The starting design was a 66-residue helical minibinder directed at a Sel1 repeat family protein, of which the sequence here may be a single domain.

Target sequence: MSKFGILTKYIPMIQTDSFGEWVIDKENDGTPEHPIQMPFVRYSEMVSNFIDDVYTFEESNKDMELTRYGDILKENGLEWGTDSMKDADVSSLNAQCVLALLMGAVRAERFCDGVLLDFFKSGYILKWLERLQNIE

Starting binder sequence: MTEEEAFELAKSLRDIHYQFLYEKFYIEGDPDDSEAFSSFFDSIAPEYAIVEKKLGDDPRIREFFR

All structures and binding outcomes described here were computed predictions rather than measurements.

The binder's first helix laid Leu21, Phe25 and Tyr26 across a nonpolar target surface formed by Trp22, Ile24, Ile36, Met38 and Pro39. Its second helix set Phe41 and Tyr48 against the region around the target's Trp80, Phe111 and Cys112. Further along, the binder's Glu52 and Asp57 faced a basic patch formed by the target's Arg107 and Arg110.

## Round 1: position 49

Alanine 49, which rested against the target's Trp80 from the second helix, was changed to glutamate. The predicted effect on binding was neutral, and the starting design was retained. Glutamate kept that contact and formed a salt bridge with the target's Lys74, but also approached its Asp71, so attraction and repulsion may have cancelled.

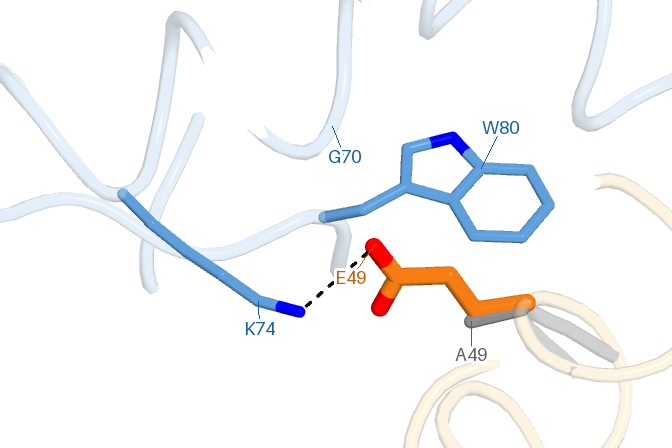
Alanine 49 (gray, old side chain) to glutamate (orange, new), with the target's Gly70, Lys74 and Trp80 in blue. Here and below, any dashes link polar atoms that lie close in one sampled model; some don't hold up in repeat predictions, and the text doesn't count them.

## Round 2: positions 2, 17, 41 and 52

This round combined threonine 2 to serine, histidine 17 to glutamine, phenylalanine 41 to tyrosine and glutamate 52 to aspartate. Threonine had no stable target partner, histidine hydrogen-bonded to the target's backbone at Phe111 and Asp113, phenylalanine lay among its Trp80, Ala108, Cys112 and Val115, and glutamate paired with both arginines.

Predicted target engagement fell far below that of the best design so far, and the variant could not be placed reliably. A hydroxyl in the nonpolar site around position 41 was one possible cause, although no replacement was isolated.

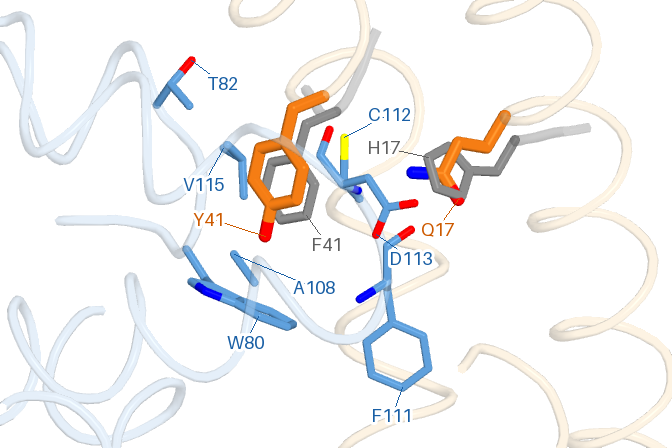
Phenylalanine 41 to tyrosine and histidine 17 to glutamine, with the target's Trp80, Phe111, Cys112 and Asp113.

## Round 3: positions 25, 42, 48 and 52

The replacements were phenylalanine 25 to glutamate, aspartate 42 to leucine, tyrosine 48 to phenylalanine and glutamate 52 to aspartate. On the target, the old residues respectively met the Trp22 surface, Thr82 and Asp83, Trp80 and Phe111, and the basic patch.

Placed in the best design so far, the set seemed highly unfavorable to predicted binding. No dependable pose emerged. Putting charge on a nonpolar surface while removing the hydrogen bonds of the binder's Asp42 could have contributed.

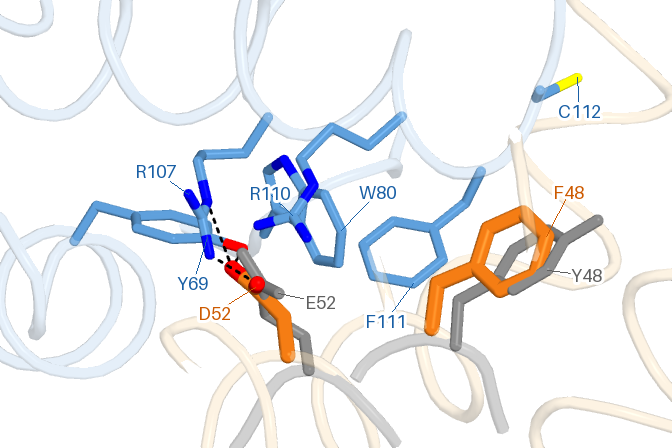
Glutamate 52 to aspartate and tyrosine 48 to phenylalanine, with the target's Tyr69, Trp80, Arg107 and Phe111.

## Round 4: position 26

Tyrosine 26, in the first helix, was changed to glutamine. It had covered the target's Ile36 and Pro39 and hydrogen-bonded to the backbone of its Gln37. The modelled effect was neutral for binding, and tyrosine stayed. Glutamine only grazed the target, which suggested that the ring's contacts were dispensable in this setting.

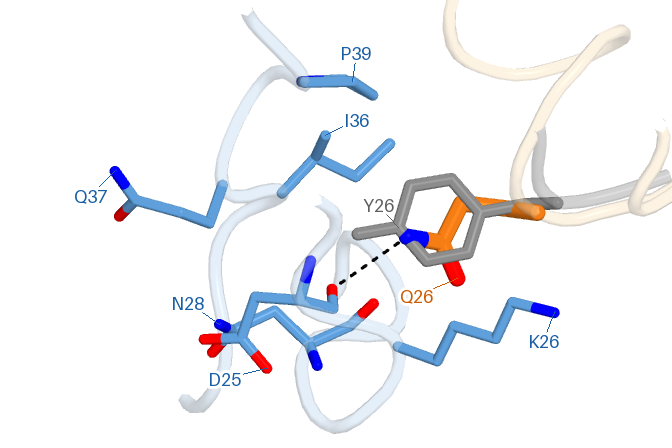
Tyrosine 26 to glutamine, with the target's Asn28, Ile36, Gln37 and Pro39.

## Round 5: position 38

Serine 38, a second-helix residue hydrogen-bonded to the target's Thr82 and Asp118, was changed to aspartate. Computed engagement was reduced relative to the best design so far. Aspartate gained a salt bridge with the target's Lys86 but sat close to its Asp118, which also lost contact with the binder's Ser34. Repulsion between the acids probably outweighed the new pairing.

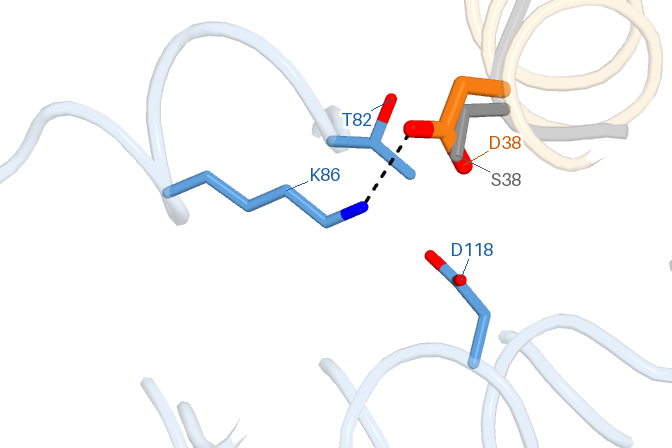
Serine 38 to aspartate, with the target's Thr82, Lys86 and Asp118.

## Round 6: positions 31, 42, 52 and 61

Proline 31 to glycine accompanied aspartate 42 to serine, glutamate 52 to aspartate and isoleucine 61 to phenylalanine. Proline had touched the target's Ile24, aspartate its Thr82 and Asp83, and glutamate both arginines, while isoleucine skimmed its Arg110.

Together they appeared unfavorable to predicted binding. Serine preserved the hydrogen bonds to the target's backbone but not to its Thr82 side chain, and the shorter acid at 52 paired with Arg107 alone. Glycine gave up the Ile24 contact. Several small losses may have accumulated.

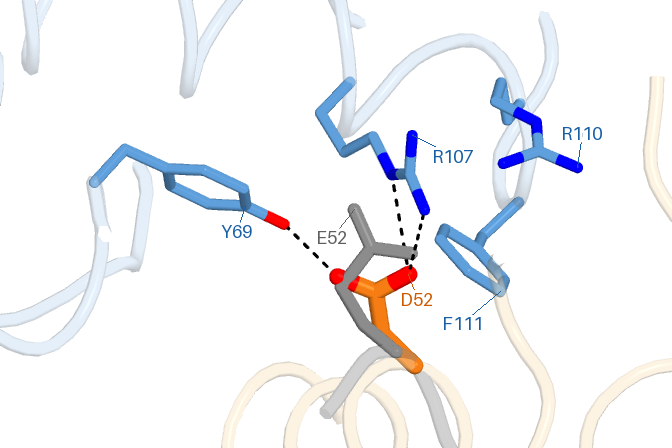
Glutamate 52 to aspartate, with the target's Tyr69, Arg107, Arg110 and Phe111.

## Round 7: position 52

Glutamate 52 was changed to isoleucine. Besides pairing with the target's arginines, it had hydrogen-bonded to Tyr69 and leaned on Phe111. The predicted effect was strongly unfavorable for binding, leaving no trustworthy placement. Isoleucine offered neither charge nor a side-chain hydrogen bond, so the acid had probably served as an anchor.

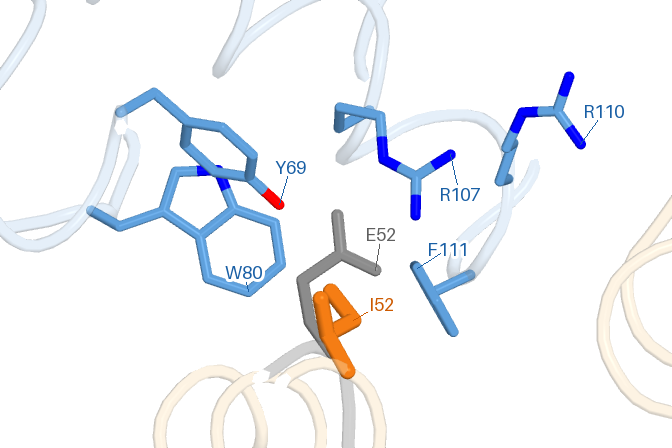
Glutamate 52 to isoleucine, with the target's Tyr69, Arg107, Arg110 and Phe111.

## Round 8: positions 37, 48, 49 and 52

The second helix received phenylalanine 37 to threonine, tyrosine 48 to leucine, alanine 49 to glutamate and glutamate 52 to aspartate. Phenylalanine had touched the target's Trp22, tyrosine its Trp80 and Phe111, alanine its Trp80, and glutamate the basic patch.

Predicted engagement improved greatly, and this variant became the best design so far. The binder's Thr37 settled against the target's Gly114 and Val115, while Leu48 kept both aromatic partners without tyrosine's hydrogen bond. Its Asp52 held the target's Tyr69 and Arg107, and Glu49 again reached the target's Lys74. Smaller side chains may have seated the helix better, but no single replacement could be credited; Glu49 alone had been neutral.

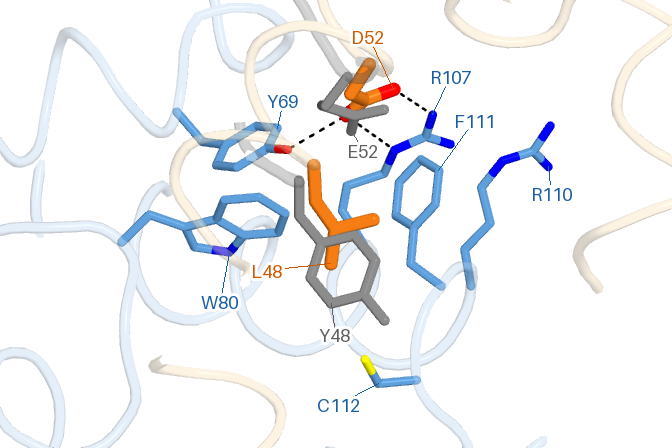
Glutamate 52 to aspartate and tyrosine 48 to leucine, with the target's Tyr69, Trp80, Arg107 and Phe111.

## Round 9: positions 17, 18, 37 and 42

This round joined histidine 17 to glutamine, tyrosine 18 to phenylalanine, threonine 37 to phenylalanine and aspartate 42 to asparagine. The old residues respectively contacted the target's loop from Phe111 to Asp113, its Met38, its Gly114 and Val115, and its Thr82 region.

In the best design so far, they seemed very unfavorable to modelled binding. Glutamine kept histidine's hydrogen bonds, phenylalanine 37 returned to the target's Trp22, and asparagine bonded to the side chain of its Asp83 instead of the backbone. The binder's tail also lost contacts with the target's Arg110. These modest shifts did not clearly explain so large a decline.

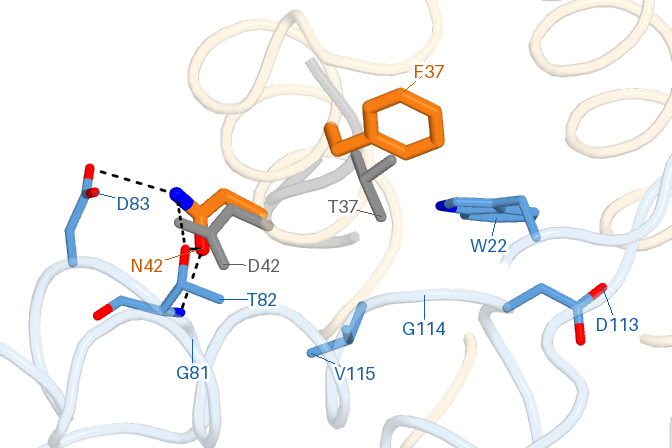
Aspartate 42 to asparagine and threonine 37 to phenylalanine, with the target's Trp22, Thr82, Asp83 and Val115.

## Round 10: position 21

Leucine 21, which lay against the target's Trp22 from the first helix, was changed to aspartate. The computed effect was unfavorable for binding. Aspartate touched the target's Met38 and Pro39 instead, and the binder's His17 lost its hold on the target's Asp113. A carboxylate is costly to remove from water, and these nonpolar neighbors probably offered little compensation.

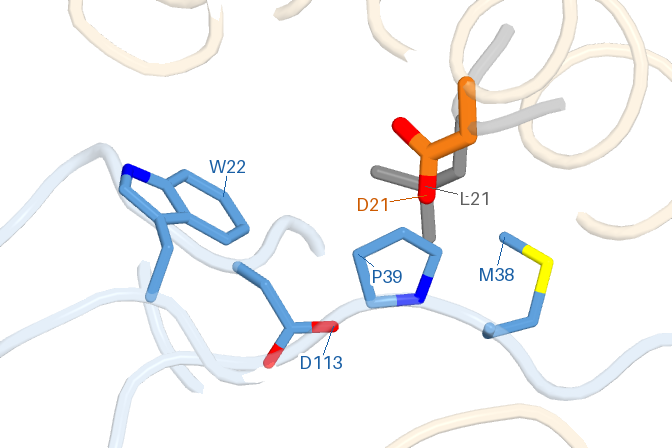
Leucine 21 to aspartate, with the target's Trp22, Met38, Pro39 and Asp113.

## Round 11: position 61

Isoleucine 61, in the third helix and only brushing the target's Arg110, was changed to phenylalanine. Predicted engagement was comparable to that of the best design so far, which was retained. The ring reached the target's Phe111, but the binder's Asp57 lost its salt bridge to Arg110, perhaps an even exchange.

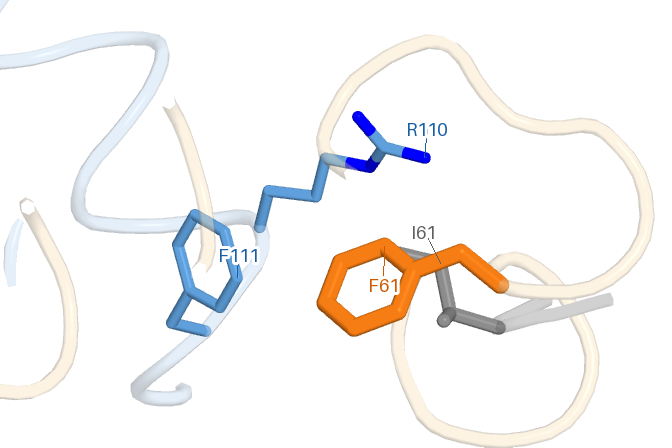
Isoleucine 61 to phenylalanine, with the target's Arg110 and Phe111.

## Round 12: positions 26, 41, 44 and 57

The replacements were tyrosine 26 to glutamine, phenylalanine 41 to threonine, isoleucine 44 to phenylalanine and aspartate 57 to tyrosine. Tyrosine had covered the target's Ile36 and Pro39, phenylalanine filled the site beside its Trp80, isoleucine lacked a persistent partner, and aspartate bridged both arginines.

The combination appeared severely unfavorable to predicted binding, and its position on the target was uncertain. Since glutamine 26 had earlier been tolerated, loss of the ring at 41 or the charge at 57 seemed a likelier cause.

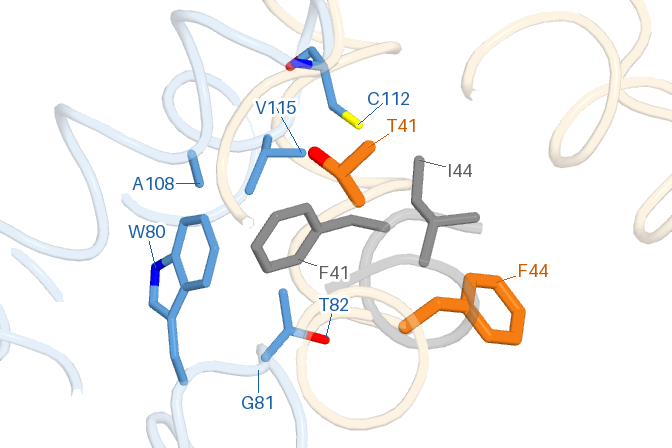
Phenylalanine 41 to threonine and isoleucine 44 to phenylalanine, overlaid on the earlier design's pose, with the target's Trp80, Ala108, Cys112 and Val115.

## Round 13: positions 18, 31, 57 and 66

Tyrosine 18 to arginine came with three loop replacements: proline 31 to isoleucine, aspartate 57 to proline and arginine 66 to valine. Tyrosine had met the target's Met38, proline its Trp22 and Ile24, aspartate both arginines, and arginine its Arg110 backbone and Asp113.

The expected effect was unfavorable for binding. Arginine 18 still touched the target's Met38, but isoleucine made only glancing contact, and positions 57 and 66 disengaged. The lost salt bridges plausibly contributed.

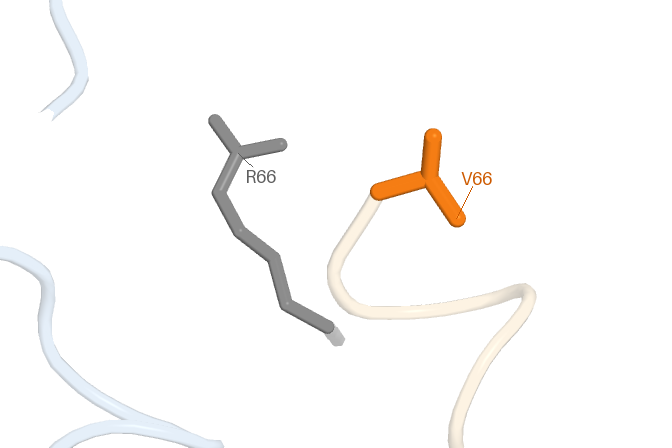
Arginine 66 to valine, with the old binder overlaid on the new pose and no target residue near enough to draw.

## Round 14: position 49

Glutamate 49 was changed to tryptophan. It had touched the target's Trp80 and paired with its Lys74, while lying near its Asp71. Modelled engagement improved, and the variant became the best design so far. The indole kept the Trp80 contact and spread over the target's Arg68, Tyr69, Gly70 and Asp71. Broader packing seemed a better explanation than removal of charge, because uncharged alanine had fared no better than glutamate.

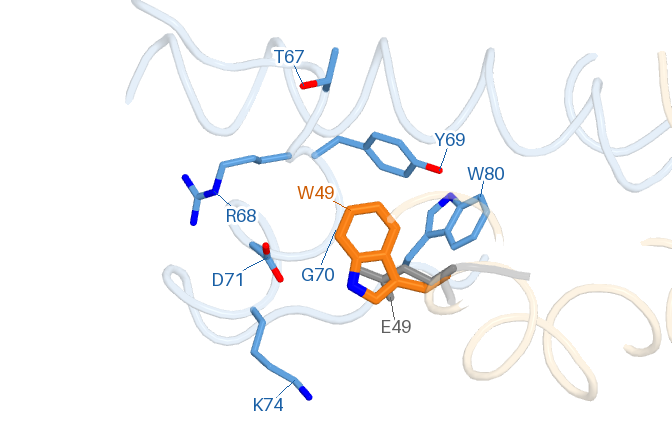
Glutamate 49 to tryptophan, with the target's Arg68, Tyr69, Gly70, Asp71, Lys74 and Trp80.

## Round 15: position 34

Serine 34, resting on the target's Asp118 early in the second helix, was changed to glycine. The replacement seemed inconsequential for predicted binding and was not carried forward. Glycine scarcely reached Asp118, suggesting that this small contact contributed little.

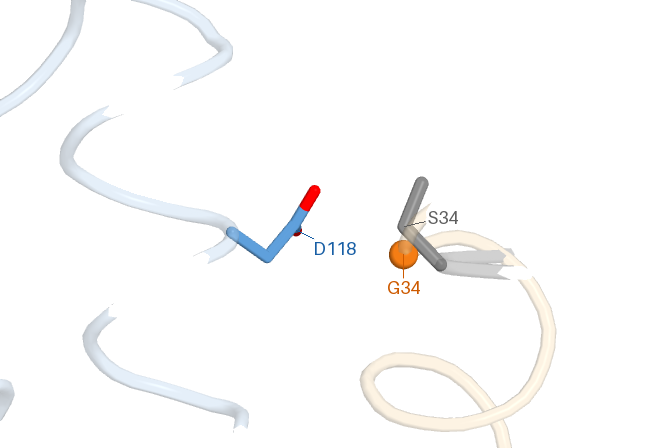
Serine 34 to glycine, with the target's Asp118.

## Round 16: positions 26, 45, 48 and 57

This round combined tyrosine 26 to tryptophan, alanine 45 to methionine, leucine 48 to methionine and aspartate 57 to tyrosine. Tyrosine had contacted the target's Ile24, Ile36, Gln37 and Pro39, alanine grazed its Trp80, leucine lay on its Trp80 and Phe111, and aspartate paired with both arginines.

The predicted effect was strongly unfavorable for binding. Both methionines found the target's Trp80, but tryptophan made no lasting contact, and tyrosine 57 exchanged salt bridges for packing against the target's Thr67 and Arg107. The missing charge may have mattered, although its effect was not isolated.

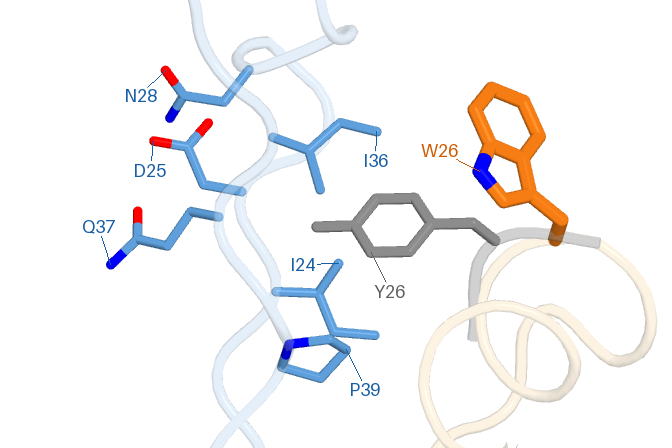
Tyrosine 26 to tryptophan, with the target's Ile24, Ile36, Gln37 and Pro39.

## Round 17: position 49

Tryptophan 49, which covered the target's Trp80 and its stretch from Arg68 to Asp71, was changed to alanine. Computed engagement was reduced relative to the best design so far. Only the Trp80 contact survived, supporting the inference that the large ring's reach was useful.

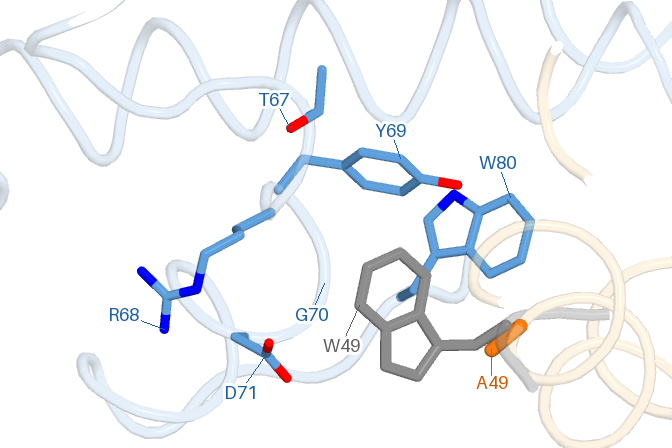
Tryptophan 49 to alanine, with the target's Arg68, Tyr69, Gly70, Asp71 and Trp80.

## Round 18: position 17

Histidine 17, in the first helix, was changed to lysine. It had lain against the target's Cys112 and Asp113 and hydrogen-bonded to the backbone at Phe111 and Asp113. Placed in the best design so far, lysine seemed unfavorable to predicted binding. It made only a salt bridge with Asp113, which probably could not substitute for histidine's close fit to that loop.

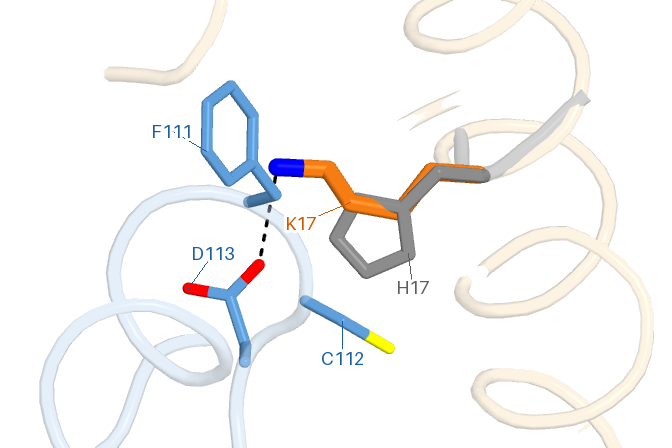
Histidine 17 to lysine, with the target's Phe111, Cys112 and Asp113.

## The resulting design

The best design overall came from round 14. It carried phenylalanine 37 to threonine, tyrosine 48 to leucine, alanine 49 to tryptophan and glutamate 52 to aspartate. Its predicted binding was far better than that of the starting design, and its interface was modelled with confidence.

Final binder sequence: MTEEEAFELAKSLRDIHYQFLYEKFYIEGDPDDSEATSSFFDSIAPELWIVDKKLGDDPRIREFFR

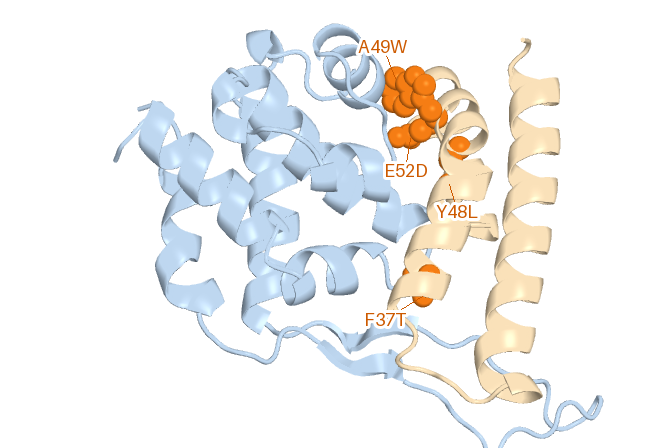
The whole final complex, with the target pale blue, the binder pale orange and side chains differing from the start as orange spheres.

Against this target, the predictions favored nonpolar packing bordered by well-placed polar groups. Single replacements gave the clearest evidence: an acid at binder position 52 facing the target's Tyr69 and Arg107, a large aromatic at 49 beside its Trp80, a nonpolar residue at 21 on its Trp22, histidine at 17 against its Asp113 loop, and a small neutral hydrogen-bond donor at 38 near its Asp118. Combined replacements gave less direct support to the binder's Phe25 and Phe41 for packing, compact Thr37 and Leu48, hydrogen-bonding Asp42, and charged Asp57 and Arg66.

The predictions disfavored aspartate at binder positions 21 and 38, lysine at 17, isoleucine at 52 and shrinking the tryptophan at 49. Every combination that removed the binder's Phe41, Asp42 or Asp57 also fared worse. Positions 26, 34 and 61 each tolerated a single replacement without predicted gain, and appeared to offer the most freedom.